Mutations in a nanobody designed against a cupin domain-containing protein

The target was a bacterial cupin domain-containing protein: MRVTRIYTGDDGKTHAEEYDVPLTSQRGATELSDPVDVASVQFRRTSPDYFIDWHTAPRRQYVITLAGESEVEIGDGSVIRLHPGHILLAEDTTGQGHISRAVGVDDRISIFLPLVEQ

The starting nanobody, numbered sequentially along its chain, was: QVQLVESGGGVVQPGRSLRLSCAASGFTVGDLNMGWYRQAPGKQRELVARIITYNDDTNYADSVKGRFTISRDNSKNTMYLQMNSLKPEDTAVYYCAAIEIDSDDSAEQHWGQGTQVTVSS

The two are predicted to dock like this:
């Protein structure tokens, strides 16, 4: 189960890494990760007109795309495509941030899950 | 509420200069990422210049690099675009924009009403 994580590097710019969620336990036919506490869940429908120039994530959060597509441009100009089934962990809460824009002509359906602050 | 009002547009001859102003209210100019965009007749709106708060970094479209300068004056709560060596292809409506991020994880790009710049002989 792949996650793309974006974060603020030492240069003040957003970098990306990809990792697989560790599934460390099993109950019958089901493999499980350790649970992750979230503060809330926010359901979102976003029009294809969506464009937000450079901005930071307001807090650490998962972004799960269910339908439609968007893209996120990061510090080095590379682009992350957020397609259905994609899981983003946005942790670039400082620095330059990223650009977000809709792709295509359809509404995007997504779920935002802010993490509990420690 | 974030409000943005552009001014300083006009009709000028090629090679002349204009300075656009974007008066901001509802926020302090230094707190939000801001930029200038333009839209020529029959074309899509395009970035001209932006200023990013985390280090006051500036970015420019290639077509205006070396000619245009974005700046801001916190004492007047105003952003500027100094446009030098104007060319006919700079003719467009110029918009200022600011990005507000609220605590509910929403980002919104706010736009001004636009100011016309016309460069002609």
């Amino acid at each position: 189960m792949r996650v793309t994580r974006i974060y603020t590097g030492d240069d003040g710019k957003t970098h990306a890494e990809e990792y697989d969620v560790p599934l460390t336990s099993q109950r019958g036919a089901t493999e499980l990760s350790d649970p992750v506490d979230v503060a809330s869940v926010q359901f979102r429908r976003t029009s294809p007109d969506y464009f937000i120039d450079w901005h930071t994530a307001p807090r650490r959060q998962y972004v799960i795309t269910l339908a439609g597509e968007s893209e996120v441009e990061i510090g080095d100009g590379s682009v992350i495509r957020l397609h259905p089934g994609h899981i983003l962990l946005a942790e670039d809460t400082t620095g330059q941030g990223h650009i977000s824009r809709a792709v295509g002509v359809d509404d995007r359906i997504s779920i935002f899950l802010p993490l509990v602050e420690q | 509420q974030v409000q943005l009002v552009e001014s300083g547009g006009g009709v000028v001859q090629p090679g002349r200069s204009l300075r656009l102003s974007c008066a901001a209210s509802g926020f302090t100019v230094g707190d939000l990422n801001m930029g200038w965009y333009r839209q020529a007749p029959g074309k899509q709106r395009e970035l001209v210049a932006r200023i990013i708060t985390y280090n006051d970094d500036t970015n420019y479209a290639d077509s205006v690099k070396g000619r245009f300068t974005i700046s801001r004056d916190n004492s007047k709560n105003t952003m500027y675009l100094q446009m030098n060596s104007l060319k006919p292809e700079d003719t467009a409506v110029y918009y200022c924009a600011a990005i507000e991020i609220d605590s509910d994880d929403s980002a919104e790009q706010h736009w001004g009403q636009g100011t016309q710049v016309t460069v002609s002989s």

All structures and effects on binding described here were computed rather than measured.

The first design combined R50K in CDR2 with I99L in CDR3. Its parent, the starting nanobody, had no reliable placement on the target, so neither old residue had assignable contacts. In terms of predicted binding, the pair was a step backward. The variant could not be placed reliably either, leaving no structural explanation.

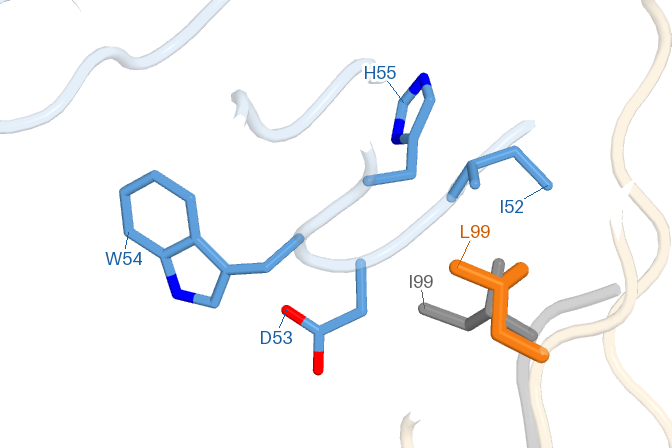
I99L, with the old side chain in gray, the new one in orange, and target Ile52, Asp53, Trp54 and His55 in blue. Here and below, any dashes link polar atoms that lie close in one sampled model; a bond that most other predictions lack is treated as absent in the text.

The next mutation, Q109M, replaced a CDR3 glutamine whose contacts were likewise unknown. In the calculations it appeared to boost binding greatly, and this design became the parent. The nanobody now had a well-defined position, with Met109 against target Phe51 and Ile52. A flexible, nonpolar side chain probably suited this hydrophobic patch better than a polar amide.

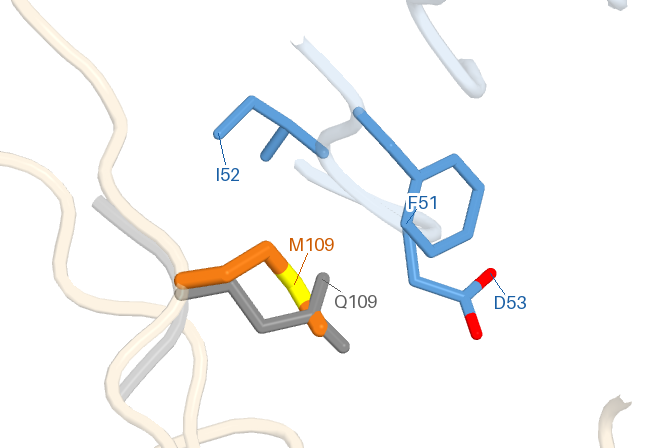
Q109M beside target Phe51, Ile52 and Asp53.

N33H changed a CDR1 asparagine that hydrogen-bonded to the backbone of target Trp54. The mutation was predicted to hurt binding and was dropped. His33 rested against Trp54 without the hydrogen bond, a loss that apparently outweighed a new contact between nanobody Ile99 and target Asp53.

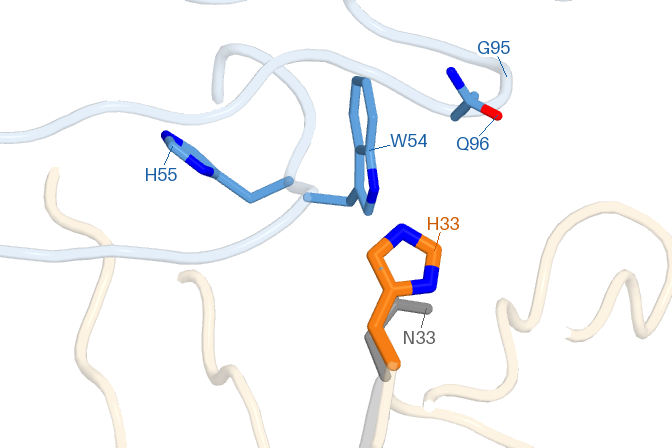
N33H with target Trp54, His55, Gly95 and Gln96.

Y54H altered a CDR2 tyrosine that lay against target Gly12 and Gly95. Predicted binding after this mutation was reduced, and the parent was retained. His54 reached the same glycines, so the contacts alone did not explain the result. Glycine leaves the backbone exposed, and a smaller, more polar ring may have covered that surface less well.

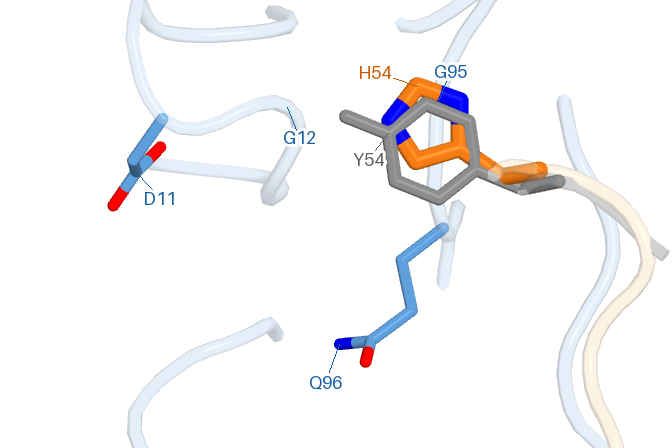
Y54H near target Asp11, Gly12, Gly95 and Gln96.

Y54F was then paired with I99V. In the parent, Tyr54 met target Gly12 and Gly95, while the nanobody's Ile99 met target Asp53. In terms of modelled binding, the pair was an improvement, and both mutations were carried forward. Phe54 kept the glycine contacts and added target Gln96, and Val99 stayed against Asp53. Removing a hydroxyl or shortening the aliphatic side chain may have allowed a closer fit, but neither mutation could be credited separately.

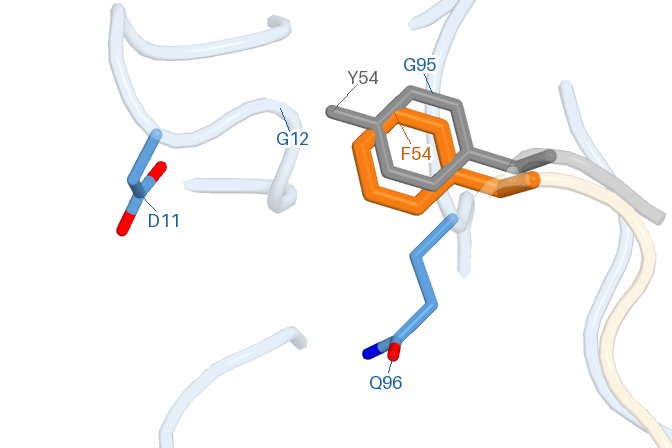
Y54F near target Asp11, Gly12, Gly95 and Gln96.

V99R put a long, positively charged side chain in place of the valine touching target Asp53. According to the predictions, it severely compromised binding and was set aside. The nanobody no longer had a dependable position on the target. Although arginine can pair with aspartate, this site probably had too little room for it.

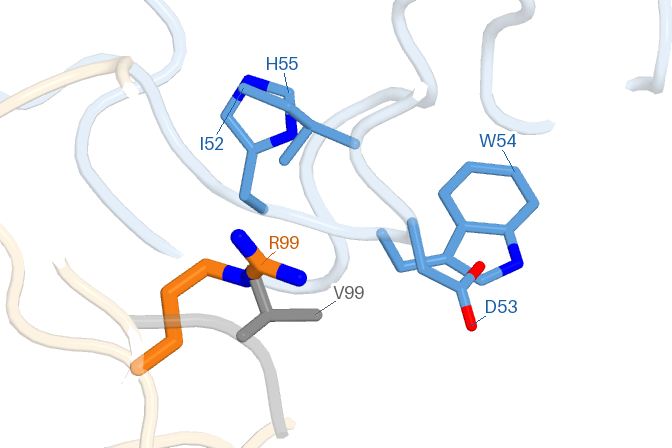
V99R with target Ile52, Asp53, Trp54 and His55.

D104N removed the charge from a CDR3 aspartate whose backbone hydrogen-bonded to target Arg59. It was predicted to leave binding essentially unchanged, so the parent kept Asp104. Asn104 lacked the hydrogen bond and only grazed target Gln42, suggesting that neither that bond nor the charge contributed much.

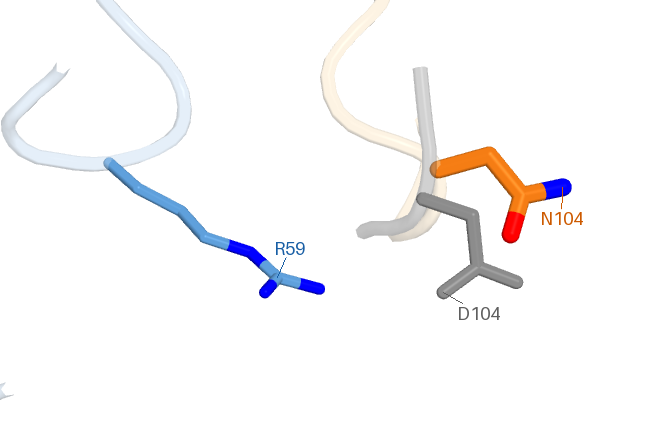
D104N beside target Arg59.

Another design joined V99K to I101M in CDR3, where Val99 contacted target Asp53 and Ile101 lay against target His55, Thr56 and Pro58. Computed binding after these mutations was sharply reduced, and neither was kept. No trustworthy complex emerged. Lysine may have posed the same difficulty as arginine, although the loss of the branched Ile101 could also have mattered.

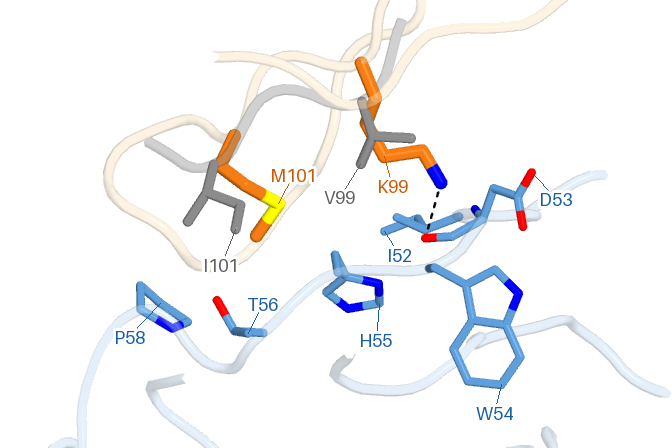
V99K and I101M with target Ile52, Asp53, Trp54, His55, Thr56 and Pro58.

V99M exchanged the valine next to target Asp53 for a longer but uncharged residue. For predicted binding, this was a large step backward from the parent. Met99 still touched Asp53, but Tyr37 in the nanobody framework lost its contact with target Phe51. The extra length probably disturbed the neighboring interface, which suggested that shape mattered at position 99 even without a charge.

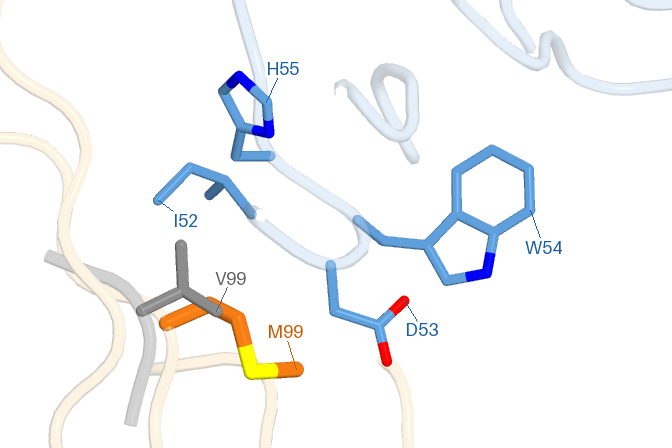
V99M with target Ile52, Asp53, Trp54 and His55.

F54M and V99T together replaced the ring covering target Gly12, Gly95 and Gln96 and the valine against target Asp53. In the model, they appeared to weaken binding greatly, and both were discarded. Met54 preserved the ring's contacts, whereas Thr99 only brushed target Ile52, Asp53, Trp54 and His55. Threonine resembles valine in shape but is more polar, and methionine lacks a flat aromatic face. Either difference could have been responsible.

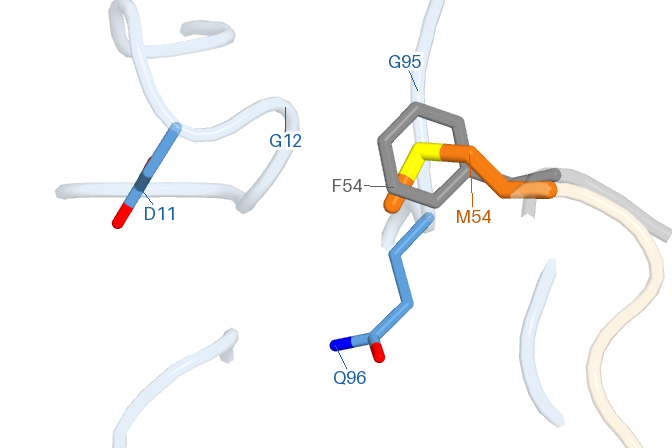
F54M near target Asp11, Gly12, Gly95 and Gln96.

M109W substituted tryptophan for the methionine that by now lay against target Phe51, Ile52 and Asp53. It was predicted to hurt binding badly, and Met109 stayed. The variant could not be positioned with confidence. A rigid indole may have been too bulky for a patch to which methionine could adapt.

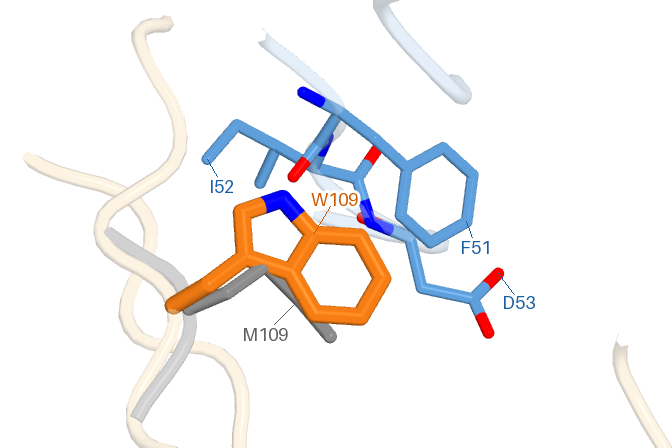
M109W, with the variant superimposed on the parent's pose, beside target Phe51, Ile52 and Asp53.

N33L came next, together with V99Y. The parent's Asn33 hydrogen-bonded to the backbone of target Trp54, and its Val99 touched target Asp53. Expected binding after the pair was much reduced, and the parent stood. Without a reliable complex, the cause could only be inferred: a leucine side chain cannot make asparagine's hydrogen bond, and tyrosine may have crowded position 99.

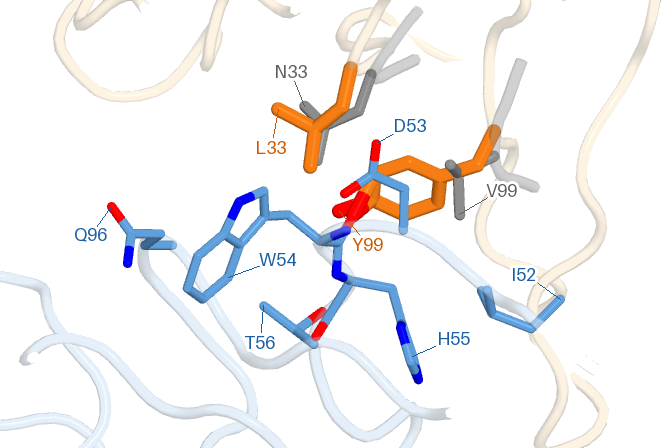
V99Y and N33L with target Ile52, Asp53, Trp54, His55, Thr56 and Gln96.

V99H and S106Y introduced rings in place of the valine on target Asp53 and a CDR3 serine that skimmed target Arg44 and Pro58. In terms of computed binding, this design fell far behind the parent. It had no dependable placement. Histidine may have fitted poorly, like the other large replacements for Val99, but its effect could not be separated from that of Tyr106.

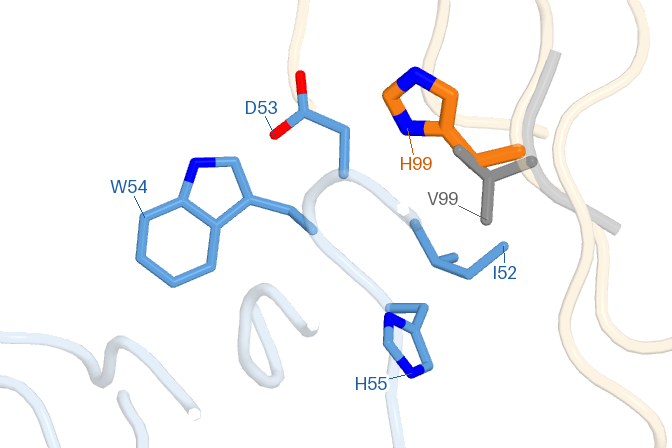
V99H with target Ile52, Asp53, Trp54 and His55.

A107W enlarged a CDR3 alanine that contacted target Ile52 and His55. By the calculations, it appeared to strengthen binding, and the design became the new parent. Trp107 kept those contacts, reached target Thr56 and hydrogen-bonded to its backbone, while nanobody Ile101 lost contact with His55 and Thr56. The indole seemed to take over this surface, and its broad face and hydrogen bond probably more than repaid the loss.

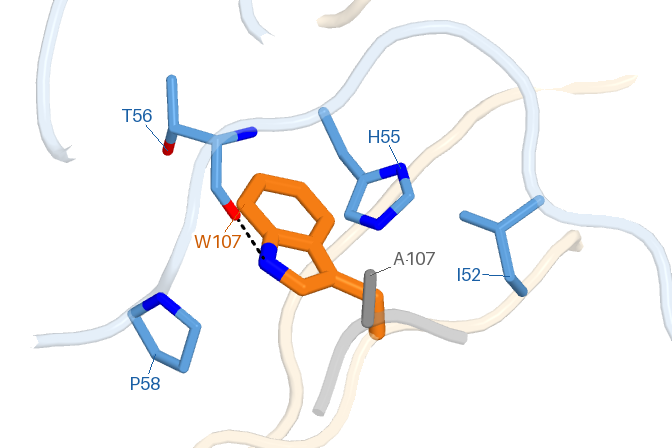
A107W with target Ile52, His55, Thr56 and Pro58.

N55Q in CDR2 and S106I in CDR3 changed residues at the edge of the interface, where Asn55 lightly touched target Lys13 and Ser106 grazed target Arg44. The pair was predicted to help binding and was carried forward. Gln55 brushed target Asp11, and Ile106 made slight contact with target Gln42 and Arg44. Elsewhere, nanobody Phe54 gained target Lys13, while nanobody Ile52 lost target Gln96. The interface may have settled a little differently, but these contacts did not clearly explain the gain or single out either mutation.

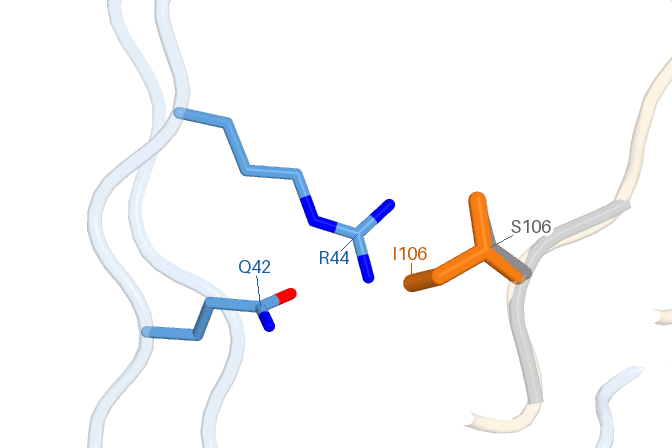
S106I beside target Gln42 and Arg44.

R50Y and D105G each replaced a charged residue. The parent's Arg50 lay against target Asp53 and Trp54, forming a salt bridge with the aspartate, while its Asp105 touched target Pro58 and formed a salt bridge with target Arg59. Predicted binding after these mutations was greatly reduced, and neither was adopted. Tyr50 contacted and hydrogen-bonded to Trp54, but Gly105 scarcely reached Pro58 and Arg59. Nanobody Ile52 regained target Gln96, Trp107 recovered a contact with target Ile52 that the parent lacked, and Phe54 lost target Lys13. Losing the salt bridges was the likeliest cause, though the share of each was unknown.

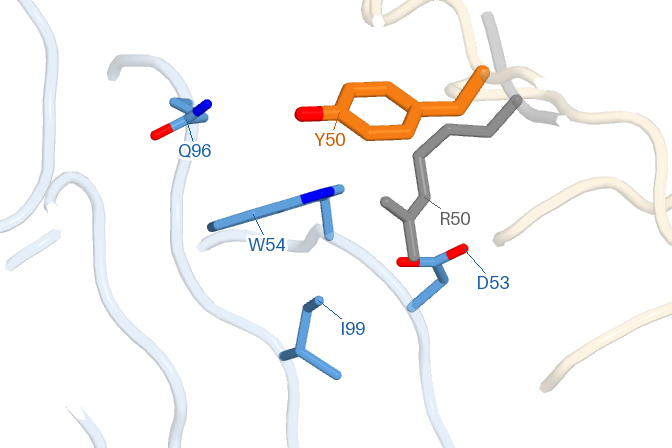
R50Y with target Asp53, Trp54, Gln96 and Ile99.

The best design overall therefore carried Y54F, N55Q, I99V, S106I, A107W and Q109M. It had a confidently modelled interface and was predicted to bind far better than the starting nanobody. Its sequence was: QVQLVESGGGVVQPGRSLRLSCAASGFTVGDLNMGWYRQAPGKQRELVARIITFQDDTNYADSVKGRFTISRDNSKNTMYLQMNSLKPEDTAVYYCAAVEIDSDDIWEMHWGQGTQVTVSS

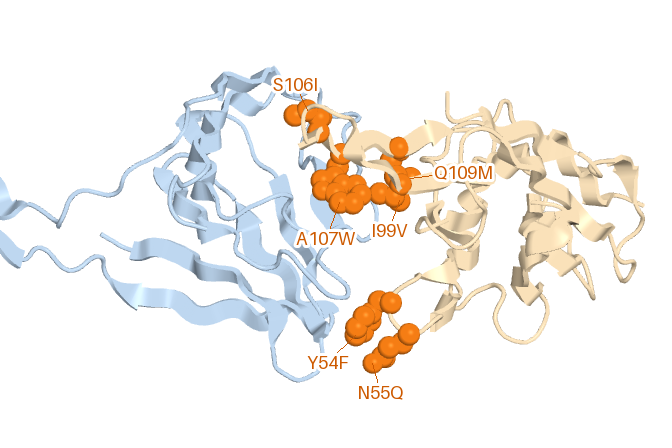
The whole final complex, with the target in pale blue, the nanobody in pale orange and side chains that differ from the start as orange spheres.

Taken together, the predictions favored a binder that covered the target loop from Phe51 to Arg59. At one end, they favored a flexible, nonpolar Met109 against target Phe51, Ile52 and Asp53, with framework Tyr37 also touching Phe51 and hydrogen-bonding to Asp53. Farther along, they favored side chains able to hydrogen-bond to the target backbone, Asn33 at Trp54 and the large Trp107 at Thr56, while nanobody Ile101 rested on target Pro58. The preferred designs also matched charges, pairing nanobody Arg50 with target Asp53 and nanobody Asp105 with target Arg59. Beyond this loop, they laid the nonpolar ring of Phe54 over target Gly12 and Gly95.

Nanobody position 99 was best served by a compact, branched, nonpolar residue such as valine. Arginine and methionine there were strongly disfavored on their own, as were designs containing lysine, threonine, tyrosine or histidine alongside another mutation. The predictions also argued against histidine at nanobody position 33 or 54, glutamine or tryptophan at 109, and removing the salt bridges together. They left more freedom at the nanobody's peripheral positions 55, 104 and 106.